The target was a DDE-type integrase/transposase/recombinase from Bacteroidota, possibly a single domain of the full protein. Its binding site lay mainly on strands and their adjoining loops, and the binder was a helical miniprotein of 92 residues. No binding was measured: every structure and outcome described here was computed.

Target sequence: MDIERPDSVWVSDITYVGTRTNPSYLALVTDAYSKKIVGYNVSTSLSVDGSLKALKMALNNRKQRQYPLIHHSDRGLQYCSNDYQKLLNDNDITPSRTPTKIQ

Starting binder, the first lead: NEEEKEKKELLKEFKESAEKLLKKFSELKKELKKKESELAKEIYEQINMMQNILKLLQKMVTDNIESIRNGFKILEKFRKIFPELVKEFKNQ

Co-folded model of the target and the binder:
């Protein structure tokens, strides 16, 4: 499926940054079409709160809700959490996650 | 030792490369302020977000090789976005 406009697919990830004594994590939400950053958060913990803040920023920047929006990520604990999934569902965003290996 | 020397050199390279890109961000922001278009405002906001993130990374990326490598990954992402923003601005 070709991505033909902004706010059609968002891609989220979390990147470890910071120091050994004070680790930090950058949560990014990026628009797959425009490549632009739509949300971010830097946090000292790997809790879901940082990922939620990045997603809330992206939602605040969202320009339209008339077309379907897919949120893609890995299967990290943050993205599979009830709080994260509820926020996506409350905003009519369809989750997509990398497949689990075949069992 | 050699491992500590390598980490210091990589960290120096990261900070210098980030500072170089931050200077380019500042120069483009000056040009964007001269325009009153919605596109210029959108590009300004995008630059501002990347600038904020890079400034945080300069402070946070220190003594861990994985952290330094991840800092470079983010820097490279921004280095690829930036010329596209310049092109968008100049084509308006």
């Amino acid at each position: 499926m070709d991505i033909e406009r902004p706010d059609s697919v968002w891609v989220s990830d979390i990147t470890y940054v910071g120091t050994r004594t004070n680790p930090s994590y950058l949560a990014l939400v990026t628009d797959a079409y425009s490549k632009k950053i739509v949300g971010y958060n830097v946090s000292t913990s790997l809790s879901v709160d940082g990922s939620l803040k990045a997603l809330k920023m992206a939602l605040n920047n969202r320009k339209q809700r008339q077309y379907p929006l897919i949120h893609h990520s890995d299967r990290g604990l943050q993205y599979c959490s009830n709080d994260y999934q509820k926020l996506l569902n409350d905003n009519d965003i369809t989750p997509s996650r990398t497949p689990t290996k075949i069992q | 030792n050699e491992e500590e020397k390598e980490k210091k050199e990589l960290l120096k390279e990261f900070k210098e490369s980030a500072e170089k890109l931050l200077k380019k961000f500042s120069e483009l922001k000056k040009e964007l302020k001269k325009k009153e278009s919605e596109l210029a405002k959108e590009i300004y906001e995008q630059i501002n977000m990347m600038q904020n993130i890079l400034k945080l990374l300069q402070k946070m990326v220190t003594d861990n090789i994985e952290s330094i490598r991840n800092g470079f990954k983010i820097l490279e992402k921004f280095r690829k976005i930036f010329p596209e923003l310049v092109k968008e601005f100049k084509n308006q």

## Mutant 1: N64Q

Binder Asn64, in the loop between helices 2 and 3, rested against target Tyr16. The substitution N64Q was expected to reduce affinity. The longer glutamine hydrogen-bonded to Tyr16 and to the backbone of target Arg20, and also lay against Arg20. These added contacts did not explain the loss.

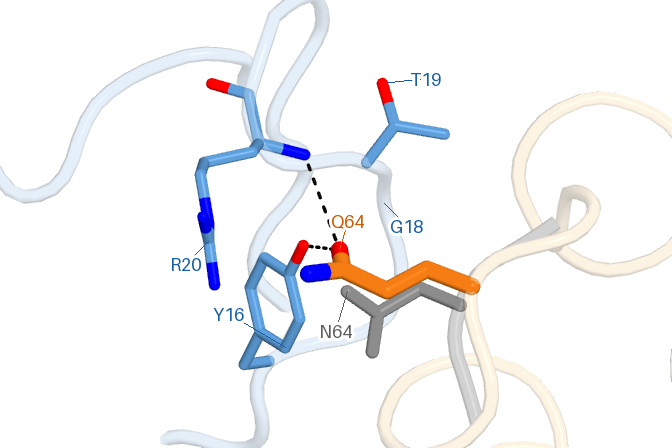
N64Q near target Tyr16 and Arg20, with the old side chain gray, the new one orange and target residues blue. Dashes in these pictures mark polar contacts in a single prediction; the text follows the consensus of the predictions, so the two can differ.

## Mutant 2: I53E

Ile53, on binder helix 2, packed against target Leu26 and Tyr40. The I53E mutant was predicted to bind far more weakly, and no reliable complex could be modelled. Burying a carboxylate against this hydrophobic surface would probably cost too much in lost hydration.

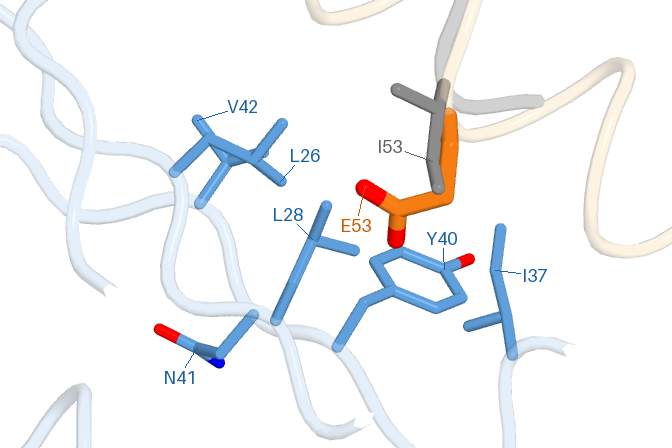
I53E laid onto the earlier design's pose, near target Leu26, Ile37 and Tyr40.

## Mutant 3: M49F

One turn earlier, binder Met49 touched target Ile37 and Tyr40. M49F made a poorer predicted binder. The phenylalanine kept both partners and also reached target Met57, so contact was not lacking. Flexible methionine may have fitted the surface more comfortably than a rigid ring.

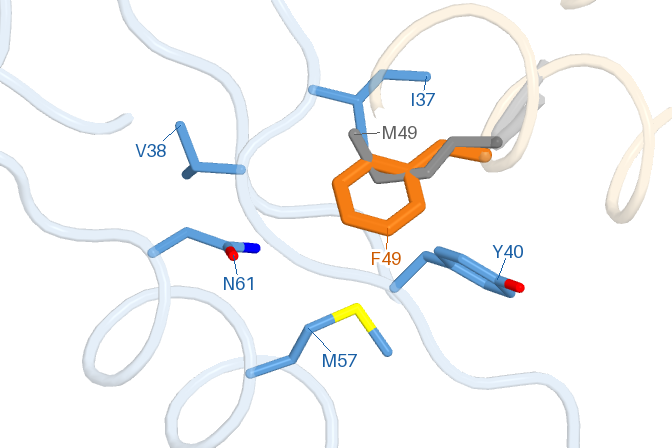
M49F beside target Ile37, Tyr40 and Met57.

## Mutant 4: N70R

Asn70, on binder helix 3, lay against target Thr15 and hydrogen-bonded to the backbone of Tyr16. N70R brought a predicted loss. Arginine preserved these interactions and packed on Tyr16 as well, but binder Glu66 lost its own contact with that tyrosine. The long side chain may have disturbed its neighbor.

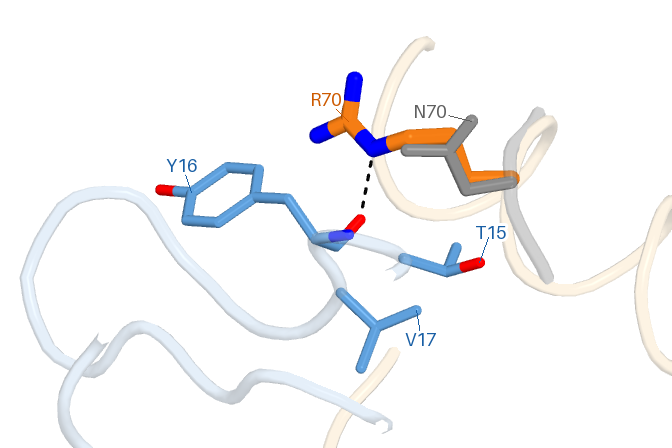
N70R beside target Thr15, Tyr16 and Val17.

## Mutant 5: I74S

Binder Ile74, a turn further along helix 3, contacted target Leu26. I74S was expected to reduce affinity sharply, and the mutant's placement on the target became uncertain. A small, polar serine probably left the leucine without a hydrophobic partner.

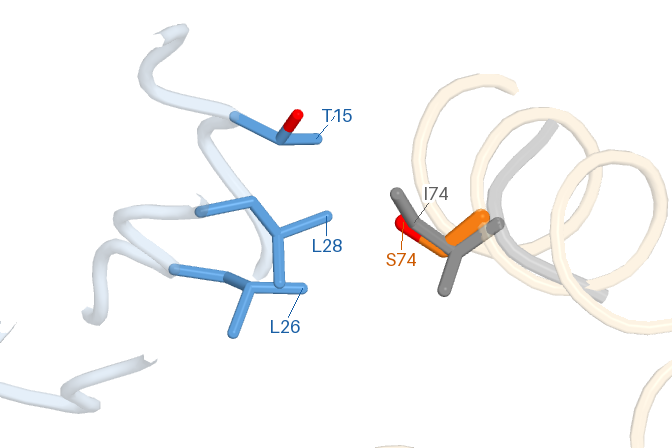
I74S near target Thr15, Leu26 and Leu28.

## Mutant 6: N70L

N70L put leucine in place of the binder asparagine that bonded to the target's Tyr16 backbone. The predicted loss was large, and no dependable binding arrangement emerged. Leucine resembles asparagine in size, but its side chain cannot form hydrogen bonds, which suggested that filling the space was insufficient.

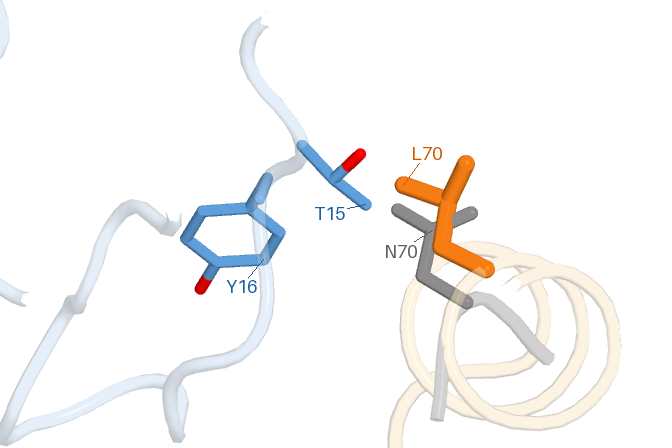
N70L beside target Thr15 and Tyr16.

## Mutant 7: N70F

N70F introduced an aromatic ring where binder Asn70 met target Thr15 and Tyr16. This mutant was a much poorer predicted binder, with no trustworthy model of the complex. The ring offered the target backbone no polar partner and may also have crowded it.

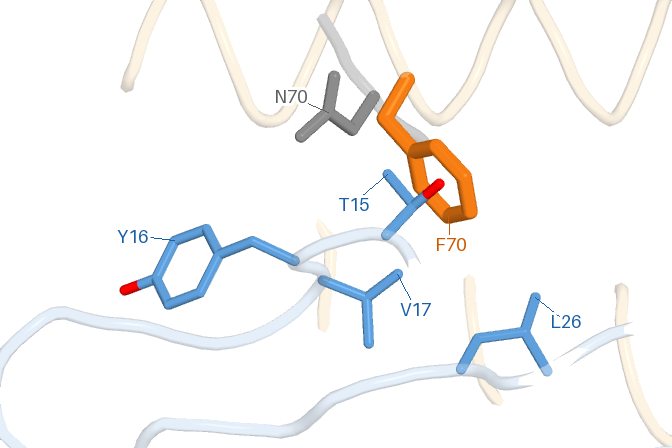
N70F near target Thr15, Tyr16 and Leu26.

## Mutant 8: N70Y

N70Y placed a hydroxyl-bearing ring at the same binder position, facing target Thr15 and Tyr16. Predicted binding was far weaker than for the current lead, and the docking was again unresolved. Tyrosine can form hydrogen bonds, but its hydroxyl probably sat too far out to replace the asparagine amide.

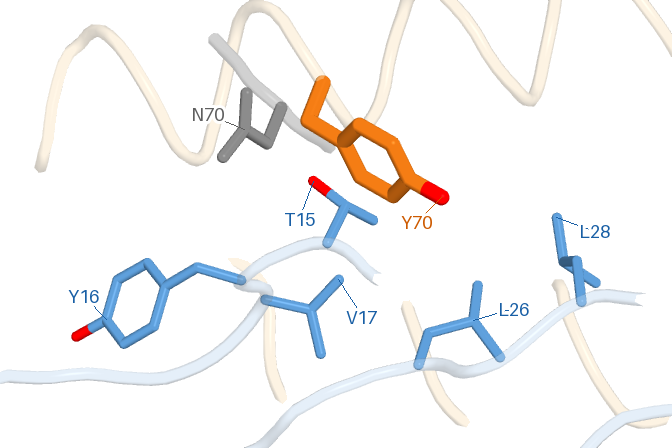
N70Y near target Thr15, Tyr16, Leu26 and Leu28.

## Mutant 9: K55S

Lys55, on binder helix 2, had no persistent contact with the target. K55S was expected to enhance affinity, and this mutant became the current lead. Serine made no lasting contact either, so any benefit was presumably indirect, perhaps through altered charge or helix positioning. In the new lead, binder Asn64 hydrogen-bonded to target Tyr16, and binder Met60 touched target Ser24.

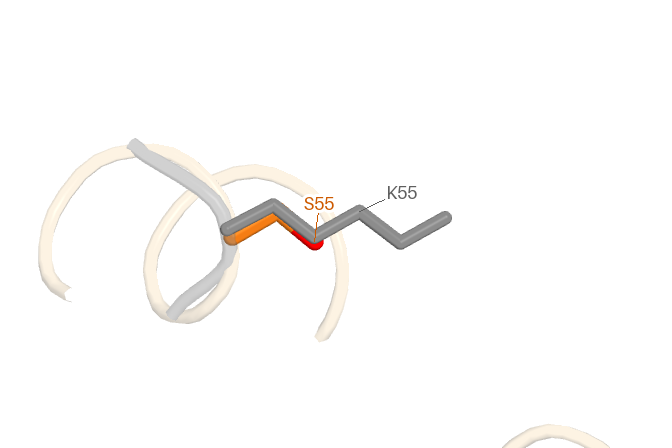
K55S, with no target residue close enough to be drawn.

## Mutant 10: N70K

With Ser55 in place, N70K replaced the binder amide that bonded to the target's Tyr16 backbone. The result was a large predicted loss. Lysine still touched target Thr15 but lacked the backbone hydrogen bond, and binder Asn64 and Glu66 both lost their hold on Tyr16. That bond appeared important, since arginine, the only replacement seen to keep it, had done the least harm.

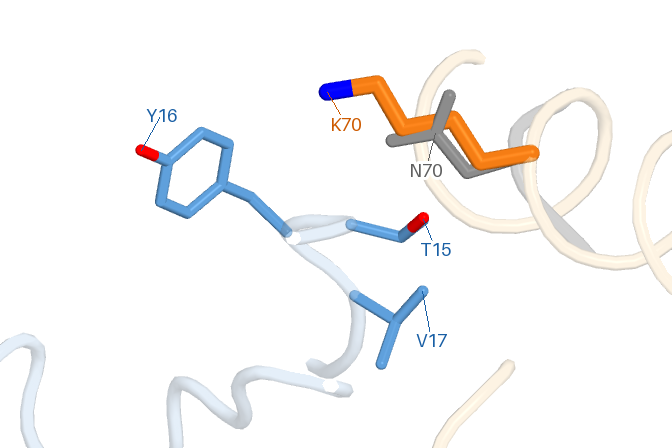
N70K beside target Thr15, Tyr16 and Val17.

## Mutant 11: N64E

N64E changed the binder loop residue that now hydrogen-bonded to target Tyr16. Predicted affinity was essentially unchanged, and the substitution was not kept. Glutamate gave up Tyr16, settled against target Thr19 and Arg20, and formed a salt bridge with the arginine. The charge pairing may have offset the lost bond, a compensation unavailable to neutral glutamine.

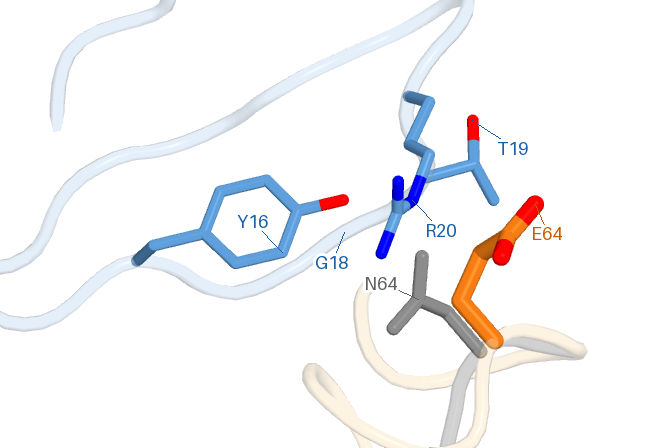
N64E near target Tyr16, Thr19 and Arg20.

## Mutant 12: E88Q

Glu88, late in binder helix 3, formed a salt bridge with target Lys36. The E88Q mutant was predicted to bind more weakly. Glutamine only grazed the lysine, and binder Met60 lost contact with target Ser24. Because glutamine and glutamate are nearly the same shape, the missing charge was the likely cause.

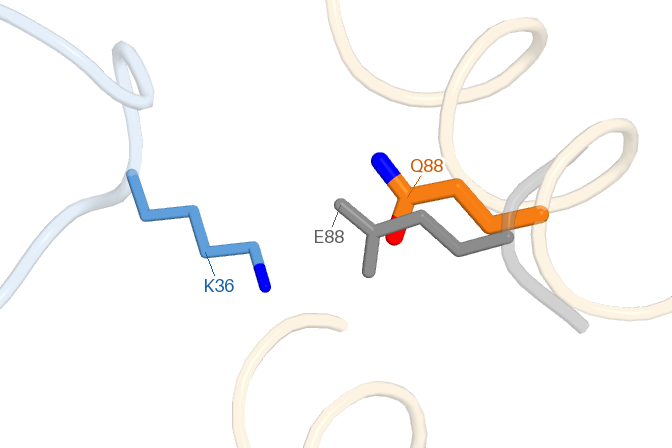
E88Q near target Lys36.

## Mutant 13: I53F

I53F enlarged the binder residue lying on target Leu26 and Tyr40 while keeping it hydrophobic. It was expected to reduce affinity greatly, and no convincing complex was obtained. Taken with I53E, this suggested that the position needed a compact shape as well as nonpolar character.

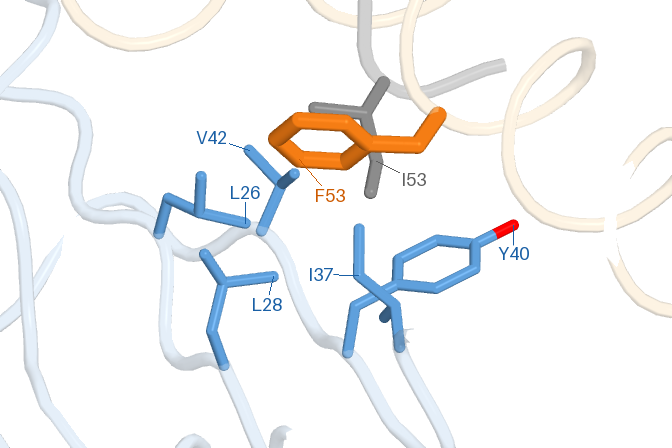
I53F near target Leu26, Tyr40 and Val42.

## Mutant 14: Q46R

Gln46, on binder helix 2, packed against target Lys36 and Ile37 and hydrogen-bonded to the Ile37 backbone. Q46R gave a much poorer predicted binder, whose position on the target could not be established. Arginine may have been too long to reproduce the bond, and its positive charge may have repelled Lys36.

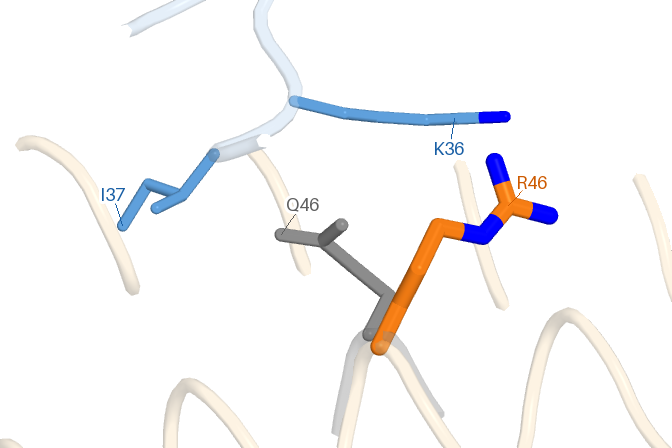
Q46R beside target Lys36 and Ile37.

## Mutant 15: E88Y

E88Y exchanged the binder glutamate paired with target Lys36 for tyrosine. A large predicted loss followed. The tyrosine made no sustained target contact, and binder Asn64 lost its hydrogen bond to target Tyr16. Binder Glu42 formed a salt bridge with Lys36 instead, but this apparently did not compensate. As with E88Q, the result pointed to the value of a negative charge at position 88.

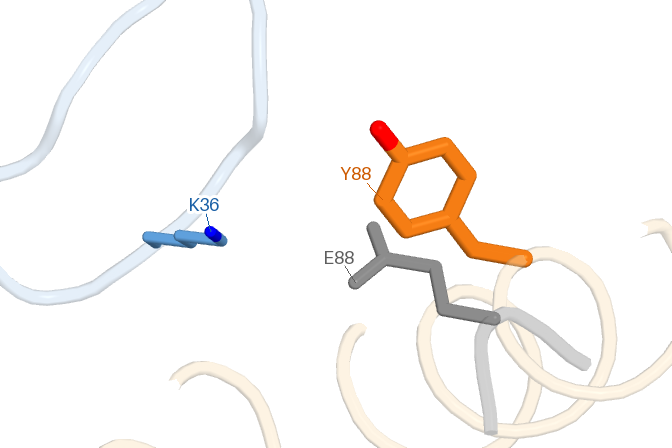
E88Y near target Lys36.

## Mutant 16: L56F

Leu56, on binder helix 2, touched target Val42. The L56F mutant was predicted to bind more tightly and became the current lead, retaining Ser55. Phenylalanine kept Val42 and extended to target Val17 and Ser24, while binder Val61 also gained contact with Val17. The ring probably covered this largely nonpolar patch more fully. That seemed to outweigh binder Met60 leaving Val42 and binder Asn64 losing its hydrogen bond to Tyr16.

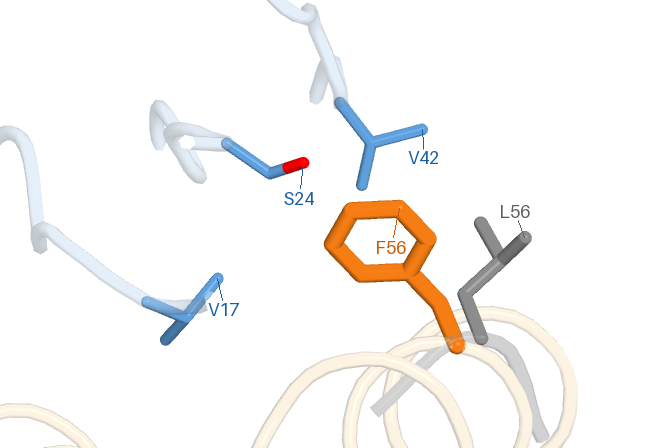
L56F beside target Val17, Ser24 and Val42.

## Mutant 17: N91A

Asn91, at the end of binder helix 3, did not regularly touch the target. N91A left predicted affinity about the same and was not carried forward. Alanine likewise stayed clear of the target. Elsewhere, binder Thr62 gained packing and a hydrogen bond with the backbone of target Gly18, without evident benefit.

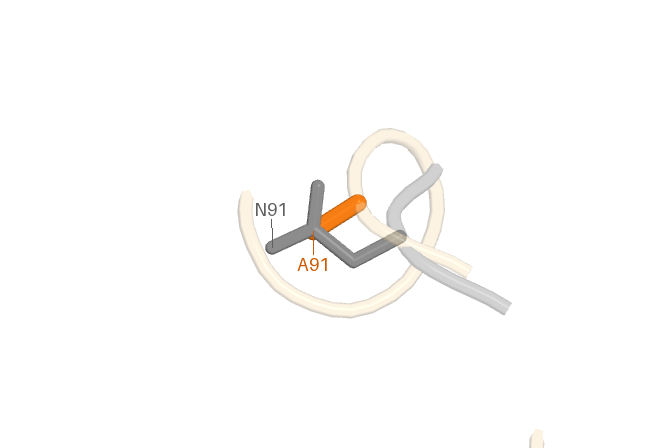
N91A, with no target residue close enough to be drawn.

## The final design and what the target favors

The best design overall carried K55S and L56F. It was predicted to bind far more tightly than the starting binder, and its interface was modelled with confidence.

Final binder: NEEEKEKKELLKEFKESAEKLLKKFSELKKELKKKESELAKEIYEQINMMQNILSFLQKMVTDNIESIRNGFKILEKFRKIFPELVKEFKNQ

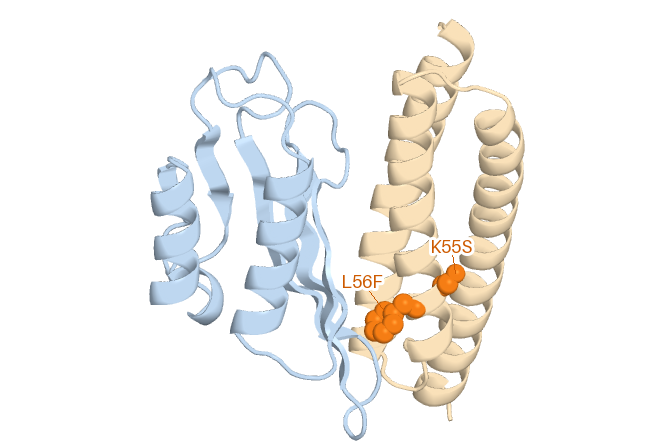
The final complex, with the target pale blue, the binder pale orange and the side chains that differ from the start as orange spheres.

The predictions favored a hydrophobic center with a side chain sized to each position. Binder Ile53 and Ile74 covered target Leu26, and flexible Met49 lay on target Ile37 and Tyr40. An aromatic ring helped at binder position 56, across target Val17, Ser24 and Val42, but hurt at 49 and 53. Charge at 53 and a small polar residue at 74 were both strongly disfavored.

Around this center, the models favored amides at binder positions 46 and 70, with Gln46 bonding to the backbone of target Ile37 and Asn70 to that of Tyr16. They also preferred a negative charge at 88, opposite target Lys36. The changes to avoid were arginine at 46, hydrophobic, aromatic or long basic residues at 70, and neutral residues at 88. Binder position 64 accepted glutamate, though glutamine fared worse, while position 55, outside the interface, favored serine over lysine for reasons the contacts did not reveal.